The target is an FCD domain-containing protein from Streptomyces, possibly just one domain of it.

Target sequence: VVEVSAREVAEIDSVRLRVEPYAAELSAEALRGPERPRLLQTVEDLRRAMEKDDIPAGIDAHLRFHRLFYDLSGHGILQGLWNGWETKLRLHLSVDHRTCSDDPHQLVVEHESLAAVALEGDADAFRQELAAHFPMGLRAQTEDAGEPTHRHV

Starting minibinder sequence: HYSSSEEASARRKMRKLARALRRAIRFLASSSGSSSPEDREFARRFIVRIVELLAAEVEEIRRARQ

The two are predicted to dock like this:
Amino acid sequence: VVEVSAREVAEIDSVRLRVEPYAAELSAEALRGPERPRLLQTVEDLRRAMEKDDIPAGIDAHLRFHRLFYDLSGHGILQGLWNGWETKLRLHLSVDHRTCSDDPHQLVVEHESLAAVALEGDADAFRQELAAHFPMGLRAQTEDAGEPTHRHV
Amino acid sequence: HYSSSEEASARRKMRKLARALRRAIRFLASSSGSSSPEDREFARRFIVRIVELLAAEVEEIRRARQ
Repeated sequence: VVEVSAREVAEIDSVRLRVEPYAAELSAEALRGPERPRLLQTVEDLRRAMEKDDIPAGIDAHLRFHRLFYDLSGHGILQGLWNGWETKLRLHLSVDHRTCSDDPHQLVVEHESLAAVALEGDADAFRQELAAHFPMGLRAQTEDAGEPTHRHV
Repeated sequence: HYSSSEEASARRKMRKLARALRRAIRFLASSSGSSSPEDREFARRFIVRIVELLAAEVEEIRRARQ
């Protein structure tokens, strides 16, 4: 069985922070037009999966949401990047779904917020929202070394 | 008295929800012209869900202070 390390996922997410806002920007015109129902449907699919506790359906809807920006970007290099790491992201979500499912409505709100920002077409706003979206794996490693309020002794 | 990590988590969730609410209001405002029924329904569900989650987090903080 192939495992995906927390570090590898954090590395993928660090690249996503740079390229996914660009993919969303490139796809924004299509998403404001005829492709809008596809984006909103992925959020609805996620909501239904969370209500039914259907983990495989939830992971699928989650990945289809993010994939859509790359598919609609018209950018073959960006599409190739997503294809190159989608399996790793799917494996990670399968392992960490319990952390995300503590509050399944929270996960839905996060995707509703991302969708709203994506439809605005502001790449910087999308990046800020996406940064709050990522799993906490690498962040947890670095924050465990310090406290929120550091004190000099 | 209850774990400070539980209260810290609830407050973090509340801050995320406050940001989400601001996004939902902006989304609704940006479609204040003639927005589609689908956009209005999306915005309605988004706002209602945020309000329900905020209420739950406030209740969590109240319980943590018992």

All structures and binding effects here are model predictions, and experiments might show something different.

The variant K16->H + A20->I + R49->G ranked better than the starting design. In the binder's first helix, position 16 stayed marginal, while I20 rested against target S113, which alanine had only grazed. In the second helix, glycine gave up R49's salt bridge to target E112 and its packing against V108 and V109, but also removed a positive charge near target R47. Added packing and less repulsion may both have helped, though neither was tested alone. All three substitutions were kept.

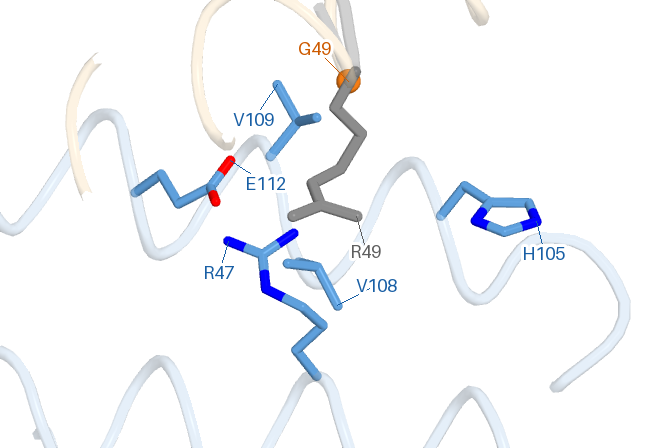
R49->G beside target R47, V108, V109 and E112, with the old side chain gray, the new one orange and target residues blue. Here and below, any dashes link polar atoms that lie close in one sampled model; a bond that most other predictions lack is treated as absent in the text.

D39->V, in the second helix, improved predicted binding and was carried forward. Aspartate had formed a salt bridge with target R36, whereas valine simply lay against that side chain, suggesting that nonpolar contact sufficed here. Elsewhere, binder H16 gained a hydrogen bond to target E110, binder F46 reached target V109, and binder R23 switched its salt bridge from target E129 to E120.

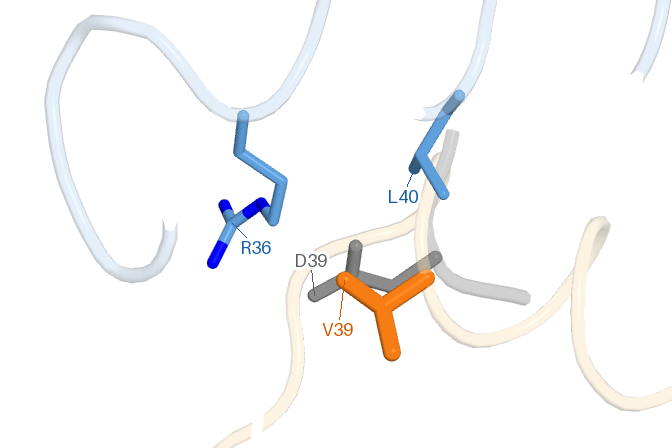
D39->V with target R36 and L40.

E52->Y ranked far below the best design so far. This second-helix glutamate had made no lasting contact with the target, yet the variant could not be placed reliably. The contacts did not explain the loss.

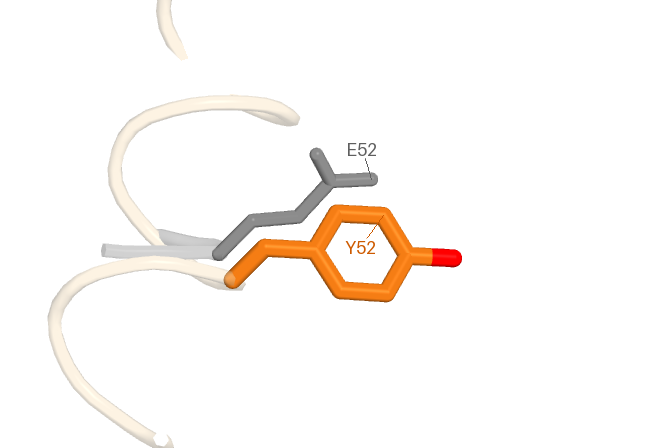
E52->Y overlaid on the earlier pose, with no target residue close enough to draw.

With I20->V, predicted binding was reduced. Isoleucine had by now been only brushing target V109, E110 and S113, and the shorter valine brushed S113 and E129. Binder H16 lost its hydrogen bond, binder R19 lost its salt bridge to target E129, and binder R23 swung back from target E120 to E129. The extra carbon of isoleucine may have helped seat the first helix.

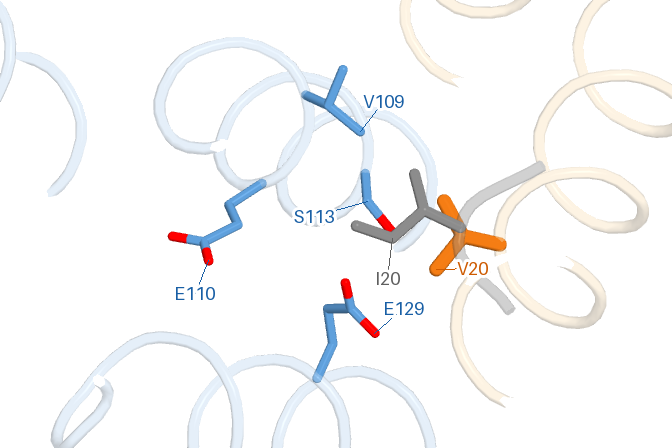
I20->V with target V109, E110, S113 and E129.

F42->L ranked much worse. The second-helix phenylalanine had nestled against target L40, E112 and A115, and with leucine no dependable binding mode emerged. Leucine is also hydrophobic, so the size and flat shape of the ring probably mattered.

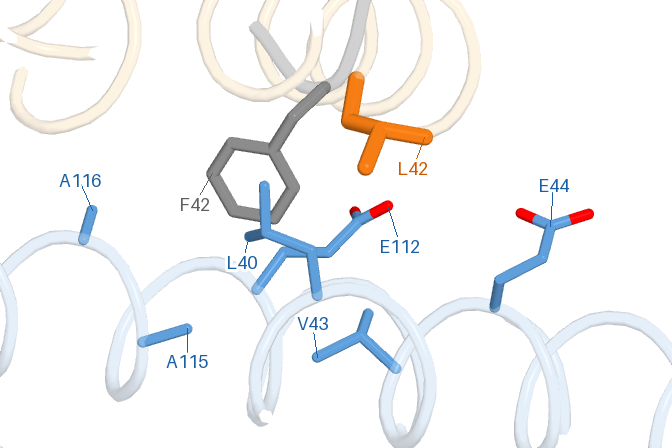
F42->L overlaid on the earlier pose, with target L40, E112 and A115 among the residues drawn.

Y2->R left predicted binding essentially unchanged and was not kept. Neither side chain, in the binder's N-terminal loop, made sustained contact with the target.

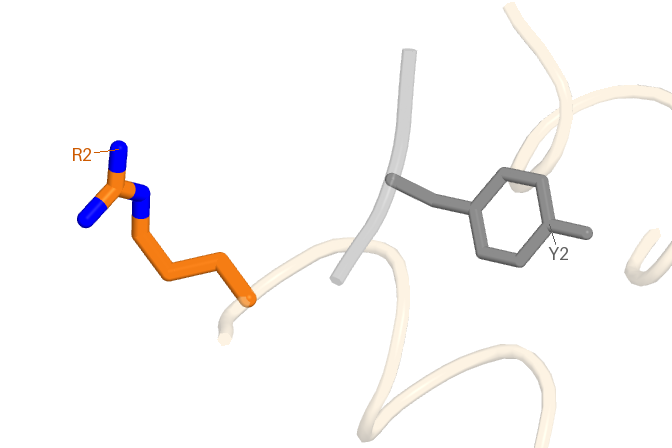
Y2->R with the old binder overlaid on the new pose and no target residue close enough to draw.

R26->L ranked far lower. This first-helix arginine had only skimmed target E120, but the leucine variant had no trustworthy placement. A positive charge near that acidic residue may have been useful, although such a faint contact hardly accounted for so large a drop.

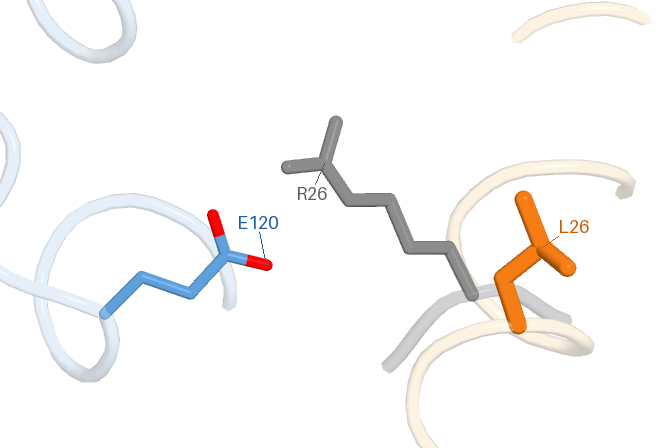
R26->L overlaid on the earlier pose, near target E120.

Predicted binding was sharply reduced by R19->E. The first-helix arginine had formed a salt bridge with target E129, and after the charge reversal the binder's position became uncertain. Glutamate would both break that pair and bring two negative charges together.

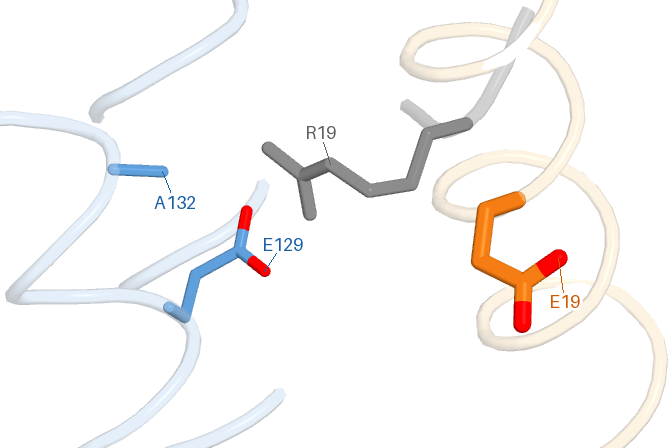
R19->E with target E129 and A132.

R23->L + F27->Y + S36->Y ranked much lower. In the first helix, L23 lay against target A116 and V117 but could not retain the salt bridge to E120, and Y27 kept contact with target L119 while losing A116. In the binder's loop, Y36 lost the hydrogen bond that serine had made to target R36. Binder V39 also came away from that arginine. Any of the three substitutions could have contributed.

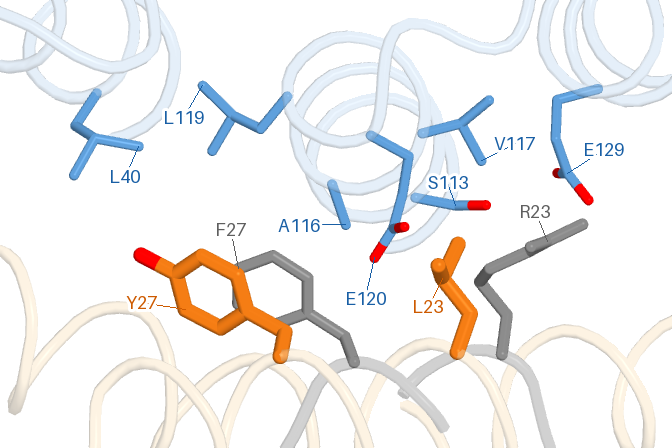
R23->L and F27->Y with target residues including A116, V117, L119 and E120.

The variant L17->E + F42->W + L53->K ranked far worse and yielded no reliable complex. Binder L17 had leaned on target Q106, and binder L53 on target H105, Q106 and V109, so both substitutions put charges into packed positions. Tryptophan may also have been too bulky for the site around target L40, E112 and A115. These effects could not be separated.

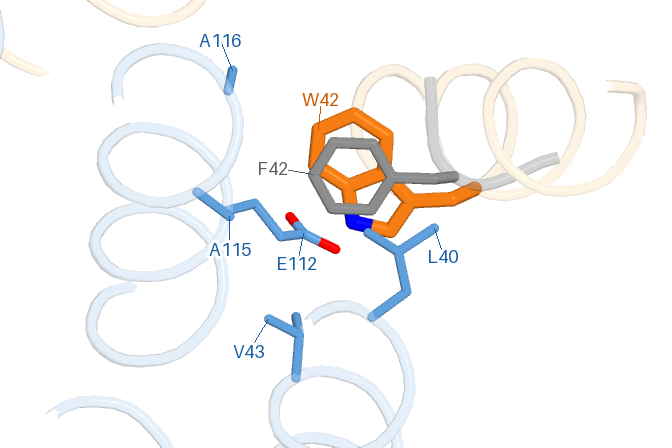
F42->W overlaid on the earlier pose, with target L40, V43, E112, A115 and A116.

R19->A also greatly reduced predicted binding, leaving the binder without a convincing placement. Alanine removed the salt bridge to target E129 without adding a negative charge, which suggested that repulsion was not the whole explanation for the glutamate result.

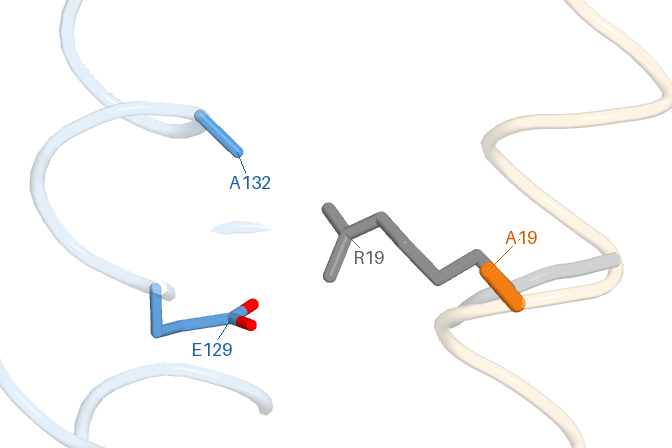
R19->A overlaid on the earlier pose, with target E129 and A132.

R45->E ranked far below the best design so far, and its binding mode was unresolved. The second-helix arginine had paired with target E44 while lying against the like-charged target R47. Glutamate might have suited R47, but would have faced acidic E44, so the existing salt bridge appeared to matter more than the nearby repulsion.

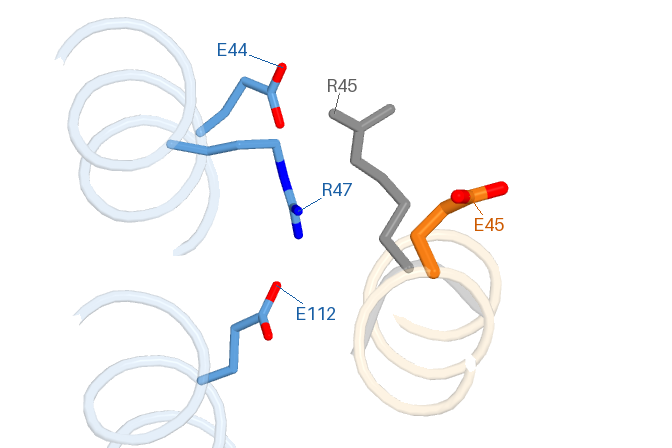
R45->E overlaid on the earlier pose, with target E44, R47 and E112.

F46->R ranked much worse too. This second-helix ring had covered target V109, E112 and S113, and no credible complex was found with arginine. Although target E112 offered an opposite charge, the surface seemed to need broad nonpolar contact more.

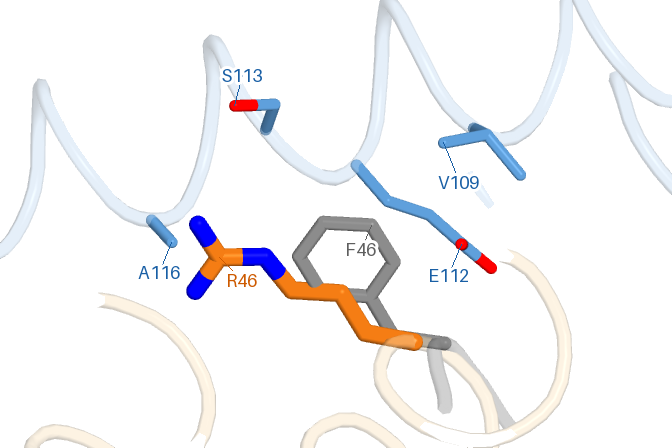
F46->R with target V109, E112, S113 and A116.

With E38->D, predicted binding was improved, and the variant became the best design so far. Like glutamate, the second-helix aspartate formed a salt bridge with target R36 and rested against L40. Binder F42 gained contact with target A116, while binder F46 lost target V109. The shorter side chain may have let the helix settle differently while preserving the charge pair.

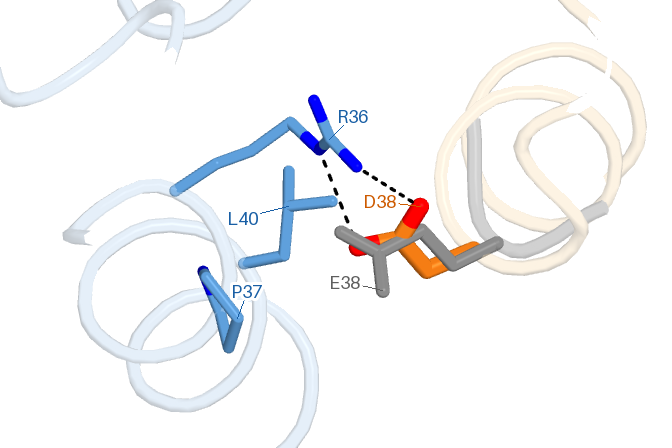
E38->D with target R36, P37 and L40.

L17->Y + A43->L + E52->Y ranked about level and was not adopted. Binder Y17 kept the packing against target Q106 and added a hydrogen bond to it, while position 43 stayed out of the interface. Binder Y52 now lay against target H105, and binder R23 lost touch with target S113. Tyrosine at 52 was therefore tolerated in this setting, despite its earlier result alone, but the new contacts brought no net gain.

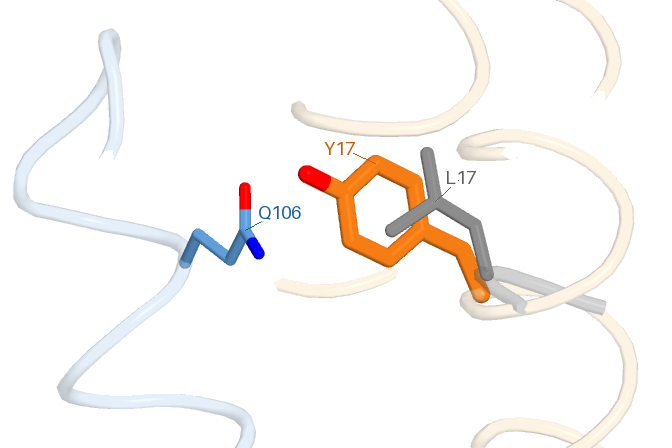
L17->Y with target Q106.

For F27->S + V39->L + E57->D, predicted binding was greatly reduced. Binder F27 had spread across target A116, L119 and E120, and serine held none of these contacts. Binder L39 still met target R36, position 57 was out of contact before and after, and binder I50 came away from target V109. Losing the ring was the likeliest cause, though it was not isolated.

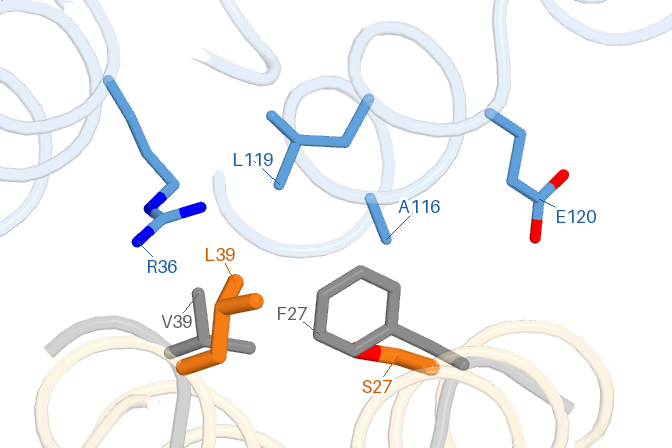
F27->S and V39->L with target R36, A116, L119 and E120.

R12->Y + R19->G + F27->V ranked lower. Binder position 12 remained clear of the target, G19 lost the salt bridge to target E129, and V27 only grazed target A116. Binder H16 also lost its hydrogen bond. Unlike the earlier variants lacking R19, this one still had a defined placement, perhaps helped by a new salt bridge from binder R26 to target E120.

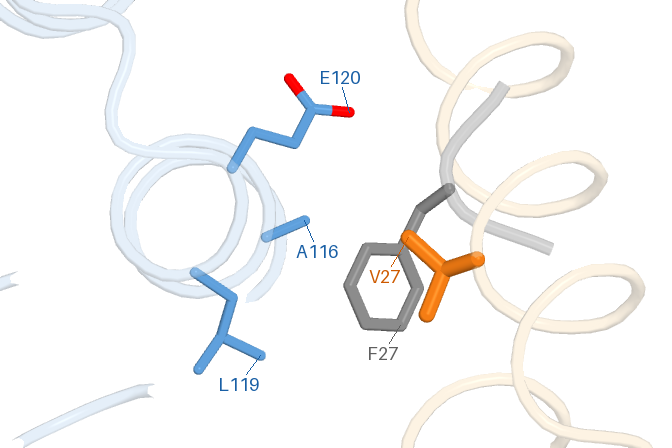
F27->V with target A116, L119 and E120.

R12->A made no real difference to the ranking and was not retained. Neither arginine nor alanine at this first-helix position engaged the target consistently.

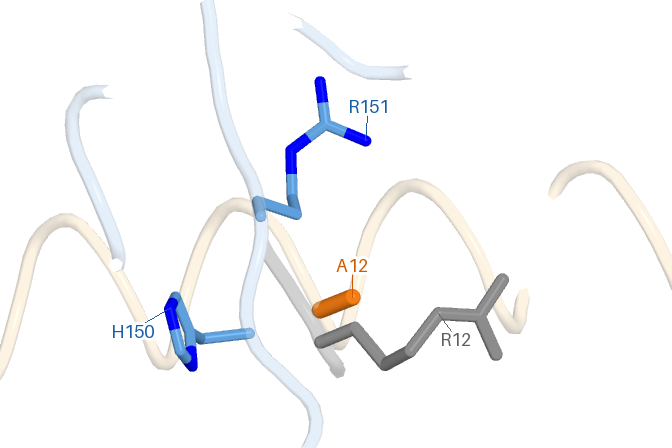
R12->A with target H150 and R151.

R19->H + R23->M + I50->E ranked far worse, with no reliable binding mode. The substitutions removed the arginines that had paired with target E129 and E120, and put a charge where binder I50 had rested against nonpolar target V109. Each was a plausible cost, but their shares were unknown.

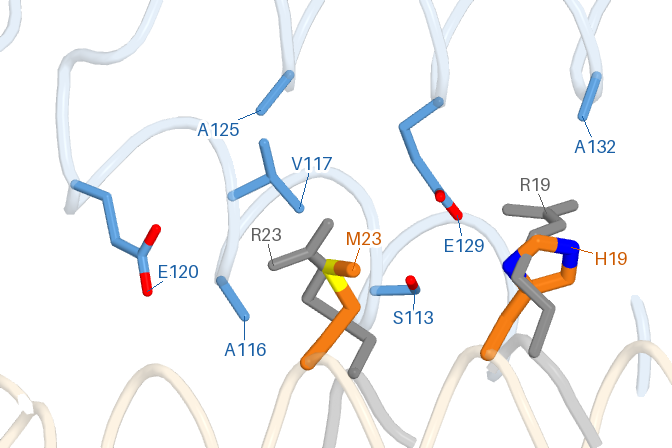
R23->M and R19->H with target residues including S113, V117, E120 and E129.

The best design overall carried K16->H + A20->I + E38->D + D39->V + R49->G. It ranked far higher than the starting design, and its interface was predicted with confidence.

Final sequence: HYSSSEEASARRKMRHLARILRRAIRFLASSSGSSSPDVREFARRFIVGIVELLAAEVEEIRRARQ

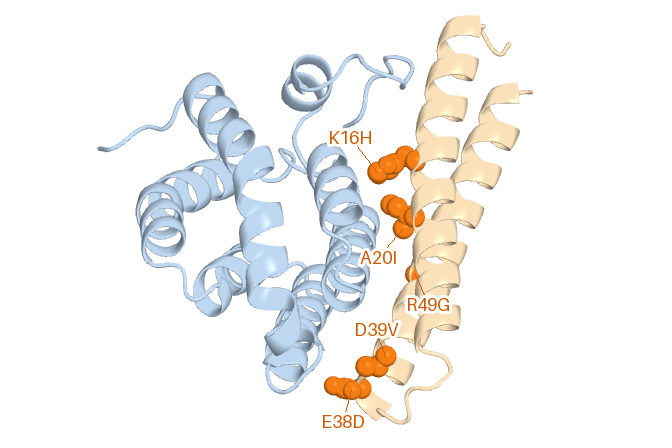
The whole final complex, with the target pale blue, the binder pale orange and the side chains that differ from the start as orange spheres.

For this target, the predictions favor two helices with a hydrophobic center and complementary charges around it. Phenylalanine is preferred at binder positions 42 and 46, covering target L40, E112, S113, A115 and A116. Binder F27 against target L119, and I50 and L53 along target V109 and H105, appear to extend that surface, though they were changed only in combinations. At binder position 20, isoleucine is preferred to valine.

Around this center, the predictions favor arginine at binder positions 19 and 45, facing target E129 and E44, and at 26, near target E120. Binder R23 also pairs with E120, and binder H16 hydrogen-bonds to target E110. Near target R36, the preferred binder residues are aspartate at 38 and valine at 39, alongside a hydrogen-bonding serine at 36. Binder position 49 can do without its arginine, and positions 2 and 12 appear permissive. The changes to avoid are shrinking the aromatic rings, putting charges into packed positions, and removing or reversing the positive charges that face the target's glutamates from positions 19, 23, 26 and 45.